Client: The target is a heavy metal-associated domain superfamily protein from Helianthus annuus: MLQKKIVINIQTNCEKCRTEAMKAAAKALGVNSVEVQGEDKKRMVVIGEGVDAAALTKLVRKKIKNASLEMVQQL

The starting design is an antibody Fv: VH: QVQLQQSDAELVKPGASVKISCKASGYTSTGYFMHWAKQKPEQGLEWIGYINLLIGLAKYNEKFKGKATLTADKSSSTAYMQLNSLTSEDSAVYFCKRSGQDHWGQGTTLTVSS VL: DIQMTQSPASLSVSVGETVTITCRASENIGNYLAWYQQKQGKSPQLLVYAASNLADGVPSRFSGSGSGTQYSLKINSLQSEDFGSYYCQHSYGLTRTFGGGTRLEIK

Folding the sequences together gives this model.
């Protein structure tokens, strides 16, 4: 299975920034799902096929500068 | 497991509008994309567009802009497609499909007849 | 939008033969290409994803190949259950385009 789960930490209290980061991630190649998790909404979870985790993290950083890659899991 | 249940077949008059539903079950996430496709009798598949159920982001095939409007209700895990100003060219089977693995709805037949 | 040119439009063949269906994309689609099979009156079913990966439960007589702008679906030793319609679809970028389809019929 080529599908991966990618978790990106997004440390922001800005709701608009979080929404724009989700929209940016949703437009990346191979992405099938984007959501945020946790009570504080500081973890973006992306599932997709052939997704470049580093490139995805860079896209998210354009909206949330301190975003960092937490995990990549083959599904 | 994952199931996409579409609304029943519709018989409508030219000029009317219709709203087709696609209800998802068998998973808890709303972060996926729901795609829609059209297939006229004895013709191929056409991609209409998608909507992300969680954030409401939609993208359309240029051919269907103005014809189709995609919406979603994340609380019920249901995607909707409204088709406006119907003509006989809109008579087709319409499918919803979840992004990722091979999850298709059963199809909704639309017949536009005077 | 990226155009997908699929050929042939129809093909009449016998059980046991080998069939090749092709799709050409108007630009490089980076192996973001799927193949679907559709039986009459049914929803499409995925055969191949990412150009060359067989979906779960798909017989090994099916194979996908290609890269860039040129892609193929090959069916070795055709079986009676393989008749139906076949479609390619790119998933490169934000839009999707189906090929025009290939109707595979018994000779």
């Amino acid at each position: 299975m080529l599908q991966k789960k990618i978790v990106i930490n997004i440390q922001t209290n800005c709701e608009k920034c979080r929404t724009e980061a989700m929209k940016a991630a949703a437009k990346a190649l191979g992405v099938n799902s984007v959501e945020v998790q946790g009570e504080d909404k500081k973890r973006m979870v992306v599932i997709g096929e052939g997704v470049d985790a580093a490139a995805l993290t860079k896209l998210v950083r354009k909206k949330i500068k301190n975003a960092s890659l937490e995990m990549v899991q083959q599904l | 497991q994952v199931q996409l249940q579409q609304s029943d077949a519709e018989l409508v008059k030219p000029g009317a509008s219709v709203k087709i539903s696609c209800k998802a079950s068998g998973y808890t996430s709303t972060g996926y994309f729901m795609h829609w496709a059209k297939q006229k009798p004895e013709q191929g598949l056409e991609w209409i567009g998608y909507i992300n159920l969680l954030i409401g982001l939609a993208k359309y095939n240029e051919k269907f802009k103005g014809k189709a409007t995609l919406t979603a209700d994340k609380s019920s895990s249901t995607a909707y497609m409204q088709l406006n100003s119907l003509t006989s060219e809109d008579s087709a089977v319409y499918f919803c499909k979840r992004s990722g693995q091979d999850h298709w709805g059963q199809g909704t037949t639309l017949t536009v007849s005077s | 939008d990226i155009q997908m040119t699929q050929s042939p439009a129809s093909l009449s063949v016998s059980v046991g033969e080998t069939v090749t269906i092709t799709c050409r994309a108007s630009e490089n689609i980076g192996n973001y290409l799927a193949w679907y099979q559709q039986k009459q009156g049914k929803s499409p079913q995925l055969l191949v994803y990412a150009a060359s990966n067989l979906a779960d439960g798909v017989p090994s007589r099916f194979s996908g190949s290609g890269s860039g702008t040129q892609y193929s679906l090959k069916i070795n030793s055709l079986q009676s259950e393989d008749f139906g319609s076949y479609y390619c679809q790119h998933s490169y970028g934000l839009t999707r385009t189906f090929g025009g389809g290939t109707r595979l019929e018994i000779k």

Where does it sit?

Consultant: Across the target's strand from N32 to V36, a neighbouring helix bearing M22, K23, A26 and K27, and nearby loops. VH meets the strand and helix, while VL mainly covers loop residues such as L2, L29, G30 and G50.

All structures and binding outcomes here are computed, and none is measured. Numbering is sequential along each chain. Binder residues carry VH or VL, and other residues are the target's. Each trial is compared with the reference, the best design so far.

Client: What does VH S99F do?

Consultant: It gives a large predicted loss. VH S99, in CDR-H3, rests against N32 and hydrogen bonds to its backbone. With phenylalanine the complex has no reliable placement, so the contacts cannot show why, though the ring may be too bulky.

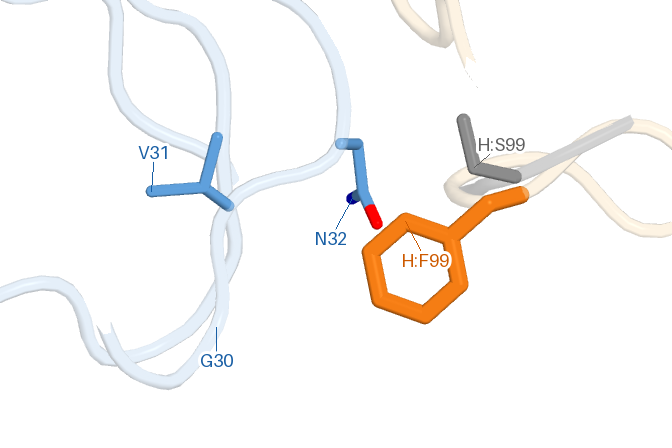
VH S99F overlaid on the reference pose near G30, V31 and N32, with the old side chain gray, the new one orange and target residues blue. Here and below, any dashes link polar atoms that lie close in one sampled model; the description keeps to bonds found in a majority of the models.

Client: And VH S99E?

Consultant: Again the predicted loss is large, and no dependable pose emerges. Glutamate is longer than serine and cannot ordinarily donate a hydrogen bond. Burying its charge beside the backbone of N32 could be costly.

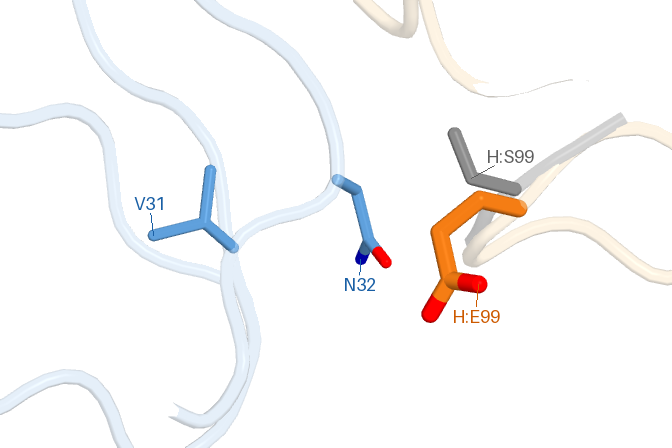
VH S99E superimposed on the reference pose, beside V31 and N32.

Client: What about VH Y32D, in CDR-H1?

Consultant: A large predicted loss follows. The tyrosine only grazes N32 and S33, yet with aspartate the binding mode becomes uncertain. Such light contact hardly explains that; perhaps the ring supports the loop's shape.

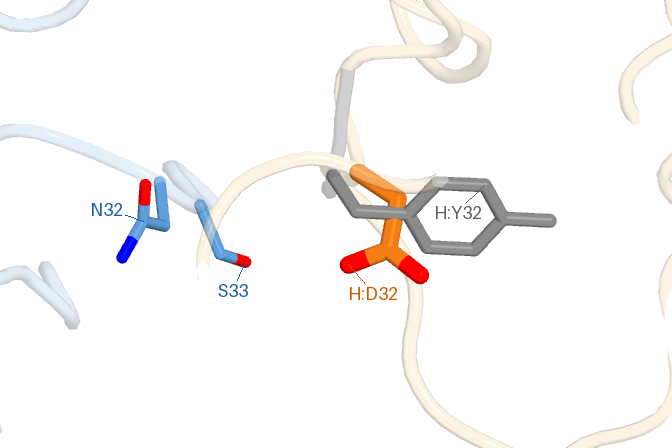
VH Y32D overlaid on the reference pose, with N32 and S33.

Client: How does VH S99Y fare?

Consultant: It is a large predicted loss, with no trustworthy pose. Tyrosine offers a hydroxyl, as serine does, but at the far end of a ring, probably out of position for the bond to the N32 backbone.

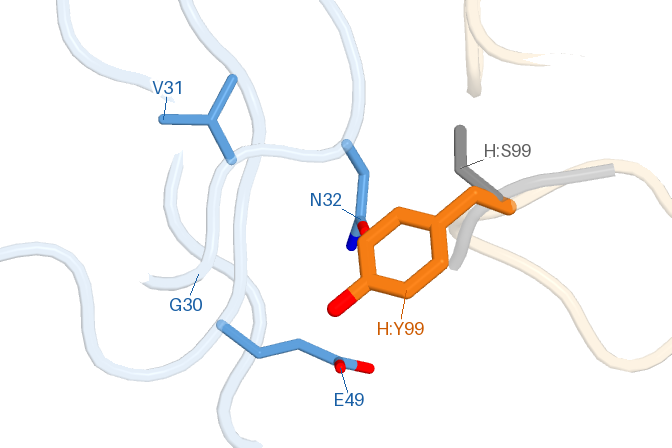
VH S99Y placed on the reference pose, among G30, V31, N32 and E49.

Client: What happens with VH S29G?

Consultant: The prediction is a large loss. This CDR-H1 serine hydrogen bonds to E35, and the variant cannot be placed with confidence. Glycine removes the hydroxyl and makes the backbone more flexible, and either could matter.

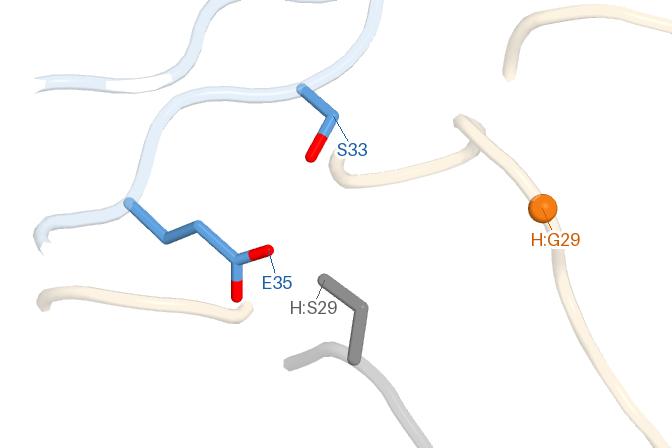
VH S29G overlaid on the reference pose, near S33 and E35.

Client: And VH S99D?

Consultant: This too brings a large predicted loss and an unresolved pose. Aspartate is shorter than glutamate, but still puts more bulk than serine, and a negative charge, next to N32.

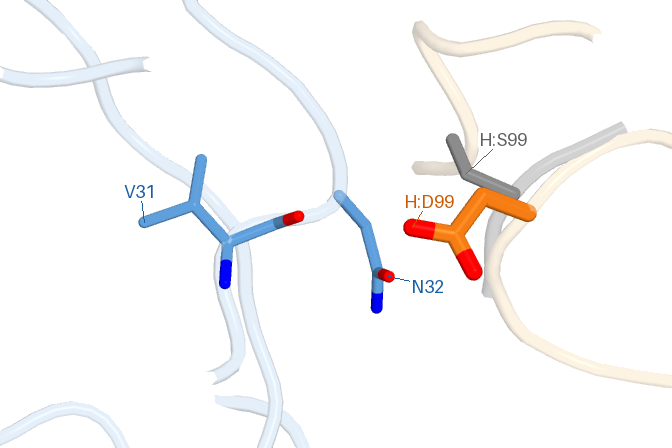
VH S99D superimposed on the reference pose, beside V31 and N32.

Client: What about VH S99H together with VL Y32V?

Consultant: The pair produces a large predicted loss. Histidine puts another ring where serine meets N32. Valine removes a CDR-L1 tyrosine that lies over L29 and G30 and hydrogen bonds to the G50 backbone. No reliable pose remains, and the blame cannot be divided between the edits.

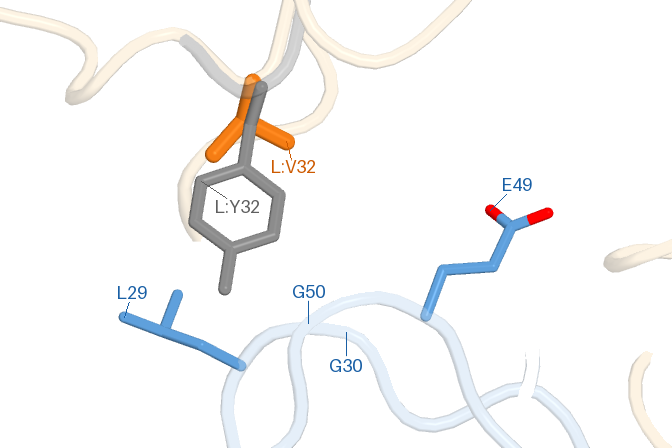
VL Y32V overlaid on the reference pose, with L29, G30, E49 and G50.

Client: What does VH L54F do, in CDR-H2?

Consultant: It delivers a large predicted gain and becomes the reference. Leucine touches M22 and E35; phenylalanine keeps both and reaches V36. The broad ring seems to fill the space between helix and strand more fully.

Nearby, the backbone of VH G31 gains a hydrogen bond to E35, that of VH Y32 gains one to S33, and VH I55 meets V34. VL Y32 gives up its bond to G50.

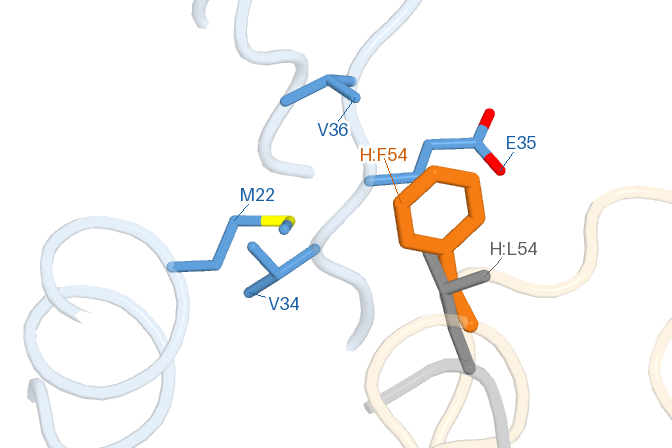
VH L54F with M22, V34, E35 and V36.

Client: And VH G31S on that reference?

Consultant: A large loss is predicted. The glycine, in CDR-H1, uses its backbone to hydrogen bond with S33, E35 and the backbone of V34. With serine the pose is uncertain. Even a small side chain may hinder this close approach, or disfavor a backbone shape that glycine adopts easily.

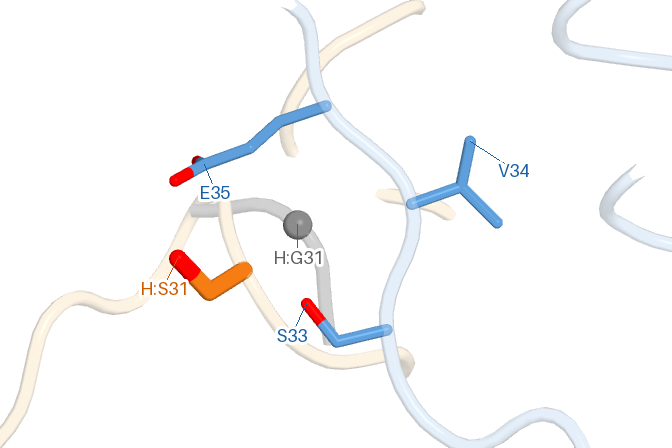
VH G31S placed on the reference pose, along S33, V34 and E35.

Client: What about VH S99A?

Consultant: That is a predicted gain, and it is carried forward. Alanine stays against N32 but drops serine's hydrogen bond, while VH N52 gains one to the V34 backbone. The hydroxyl is evidently dispensable. Together with the losses from larger residues, this suggests a tight space where smallness matters most.

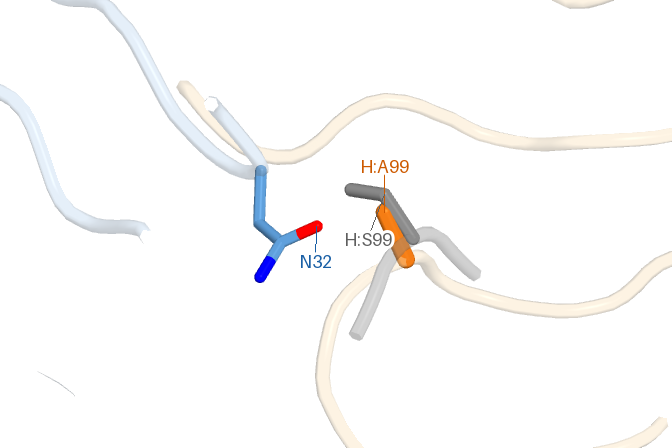
VH S99A beside N32.

Client: How does VH Y32H do?

Consultant: It comes out as a large predicted loss. In this reference, the tyrosine lies against N32, S33 and I47, with a backbone hydrogen bond to S33. Histidine keeps the S33 interactions but loses N32 and I47, and the bond from VH N52 to V34 disappears. A smaller, more polar ring seems to cover the strand less well.

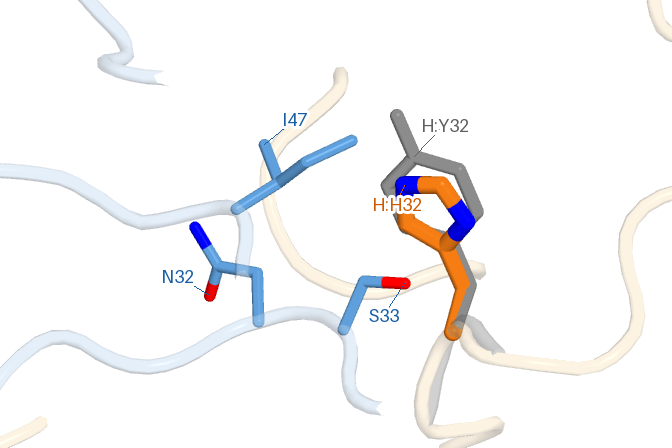
VH Y32H with N32, S33 and I47.

Client: What about VH I55F with VL Y49S?

Consultant: Together they yield a predicted gain, and both enter the reference. In CDR-H2, phenylalanine meets the same M22, K23 and V34 as isoleucine, possibly with a snugger fit. The framework residue VL Y49 lies against M1 and L2 and bonds to the M1 backbone; serine trades that for a hydrogen bond to E49.

VL N53 also bonds to E49, VL Y32 recovers its bond to G50, and VH F33 now touches V34. Neither edit is tested alone, so the credit belongs to the pair.

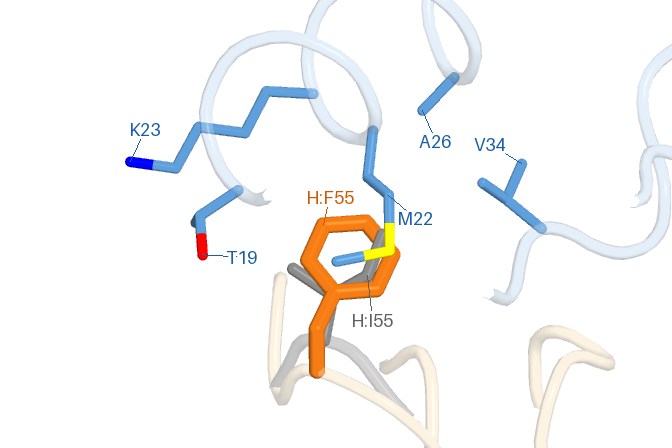
VH I55F with T19, M22, K23, A26 and V34.

Client: And VH L57G?

Consultant: The prediction is essentially unchanged, so the reference keeps leucine. This CDR-H2 side chain leans on K23, whereas glycine makes no lasting contact. That contact apparently contributes little.

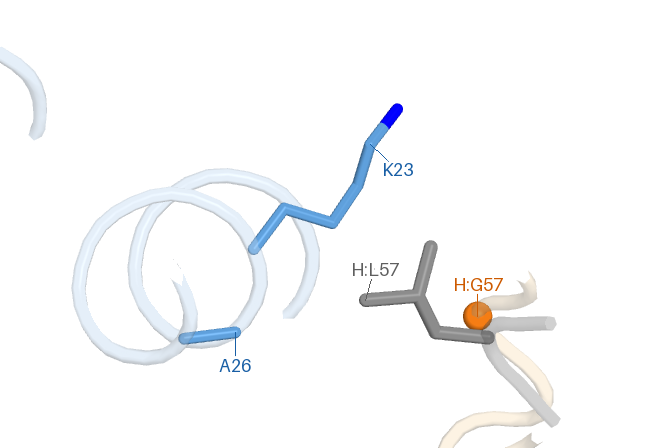
VH L57G near K23 and A26.

Client: What happens with VH G31H?

Consultant: The result is a large predicted loss. Histidine keeps the backbone bonds to S33 and V34, and both touches and hydrogen bonds to E35, though no longer through its backbone. Meanwhile VH Y32 loses its bond to S33, and VH F33 loses contact with S33 and V34. As with serine, adding a side chain here probably disturbs how the loop lies along the strand.

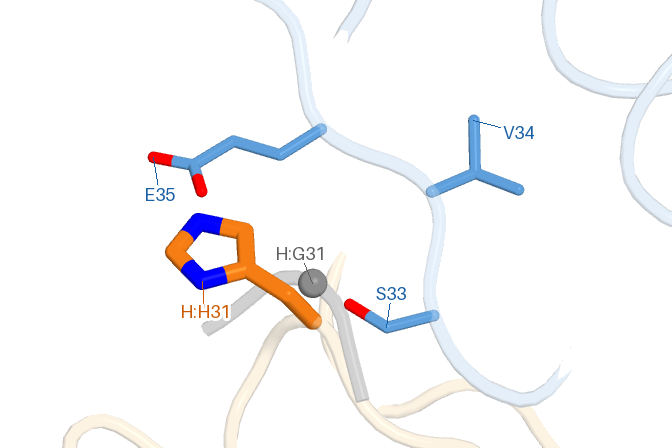
VH G31H along S33, V34 and E35.

Client: What about VL D56N, in CDR-L2?

Consultant: It makes no appreciable predicted difference and is not kept. Aspartate and asparagine both merely brush M1, so the charge seems unimportant at this edge of the site.

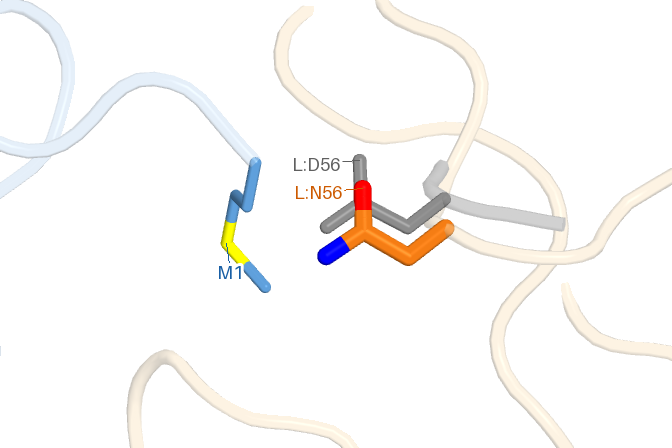
VL D56N near M1.

Client: And VH F54V with VH A99V?

Consultant: They bring a large predicted loss. VH V54 gives up the ring's contacts with M22, E35 and V36 and only skims V34, while VH V99 still touches N32. VH F33 comes away from S33 and V34, and VH N52 loses its bond to V34. The emptied space at VH 54 is a plausible cause, but extra bulk at VH 99 may contribute.

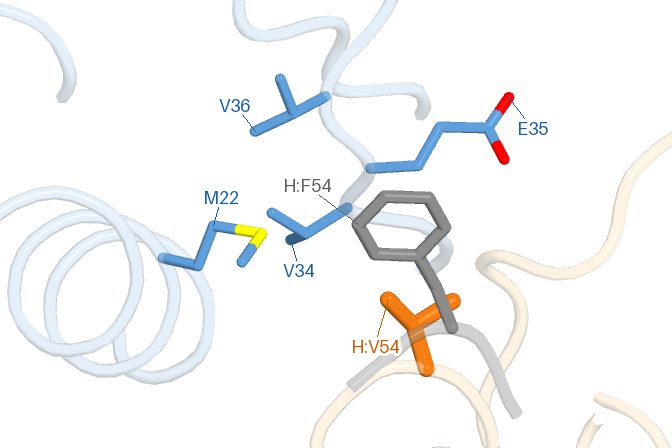
VH F54V with M22, V34, E35 and V36.

Client: How does VH F54M fare?

Consultant: On its own it causes a large predicted loss. Methionine retains E35 but misses M22 and V36, and the same VH F33 and VH N52 contacts vanish. Hydrophobicity alone appears insufficient: a slim, flexible chain does not span helix and strand as the ring does.

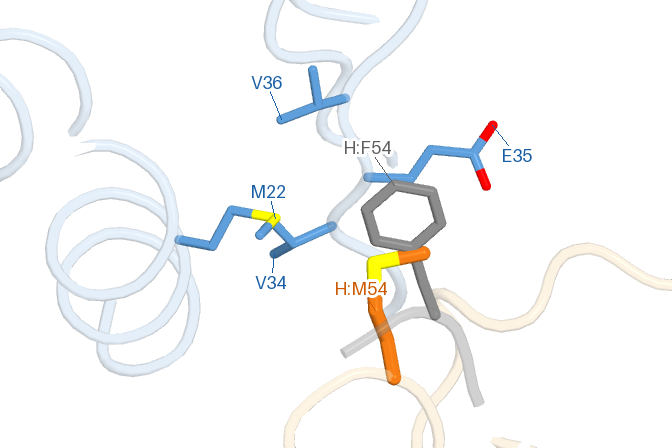
VH F54M with M22, V34, E35 and V36.

Client: What about VH Y32Q?

Consultant: Its predicted loss is large. Tyrosine here rests against N32 and S33 and bonds to S33 through its backbone. Glutamine loses that bond and makes only faint contact with either residue, and a new bond from the VH T30 backbone to E35 does not compensate. Along with aspartate and histidine, this points to a need for the large aromatic ring.

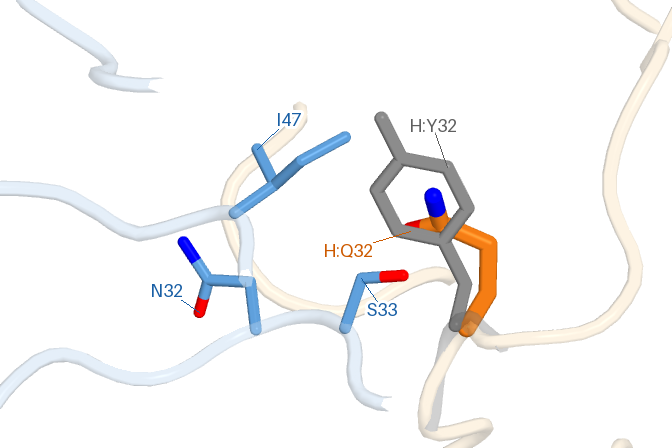
VH Y32Q with N32, S33 and I47.

Client: Which design is best overall?

Consultant: The one carrying VH L54F, VH I55F, VH S99A and VL Y49S. It is a large predicted gain over the start, with a confidently modelled interface. Its sequence is: VH: QVQLQQSDAELVKPGASVKISCKASGYTSTGYFMHWAKQKPEQGLEWIGYINLFFGLAKYNEKFKGKATLTADKSSSTAYMQLNSLTSEDSAVYFCKRAGQDHWGQGTTLTVSS VL: DIQMTQSPASLSVSVGETVTITCRASENIGNYLAWYQQKQGKSPQLLVSAASNLADGVPSRFSGSGSGTQYSLKINSLQSEDFGSYYCQHSYGLTRTFGGGTRLEIK

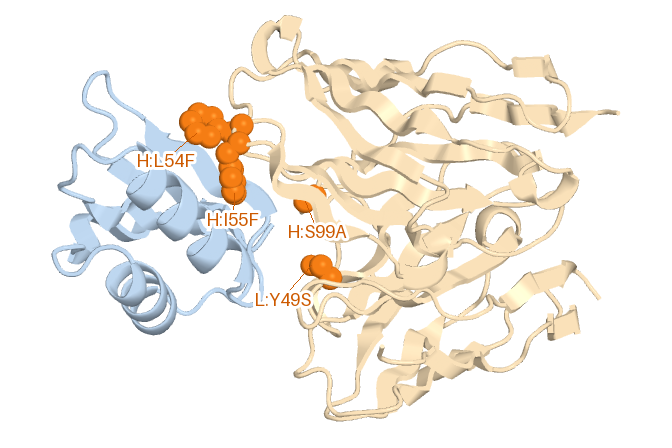
The whole final complex, with the target pale blue, the binder pale orange and side chains that differ from the start as orange spheres.

Client: So what does this target want from a binder?

Consultant: The predictions favor a close fit along the strand from N32 to V36, much of it through backbone hydrogen bonds from CDR-H1. That means glycine at VH 31, tyrosine at VH 32 and serine at VH 29, facing E35. VH F33 and VH N52 also meet this strand in the model, though neither is varied.

They favor phenylalanine at VH 54, bridging M22 and V36, and a very small residue at VH 99 against N32, with alanine ahead of serine. Phenylalanine at VH 55, against the helix, and serine at VL 49, bonding to E49, are supported as a pair. VH 57 and VL 56 look tolerant, on one edit each.

The predictions argue against large or acidic residues at VH 99, a side chain at VH 31, glycine at VH 29, and giving up the ring at VH 54 or the tyrosine at VH 32. An added hydrogen bond is not expected to pay if it comes at the cost of the fit along the strand.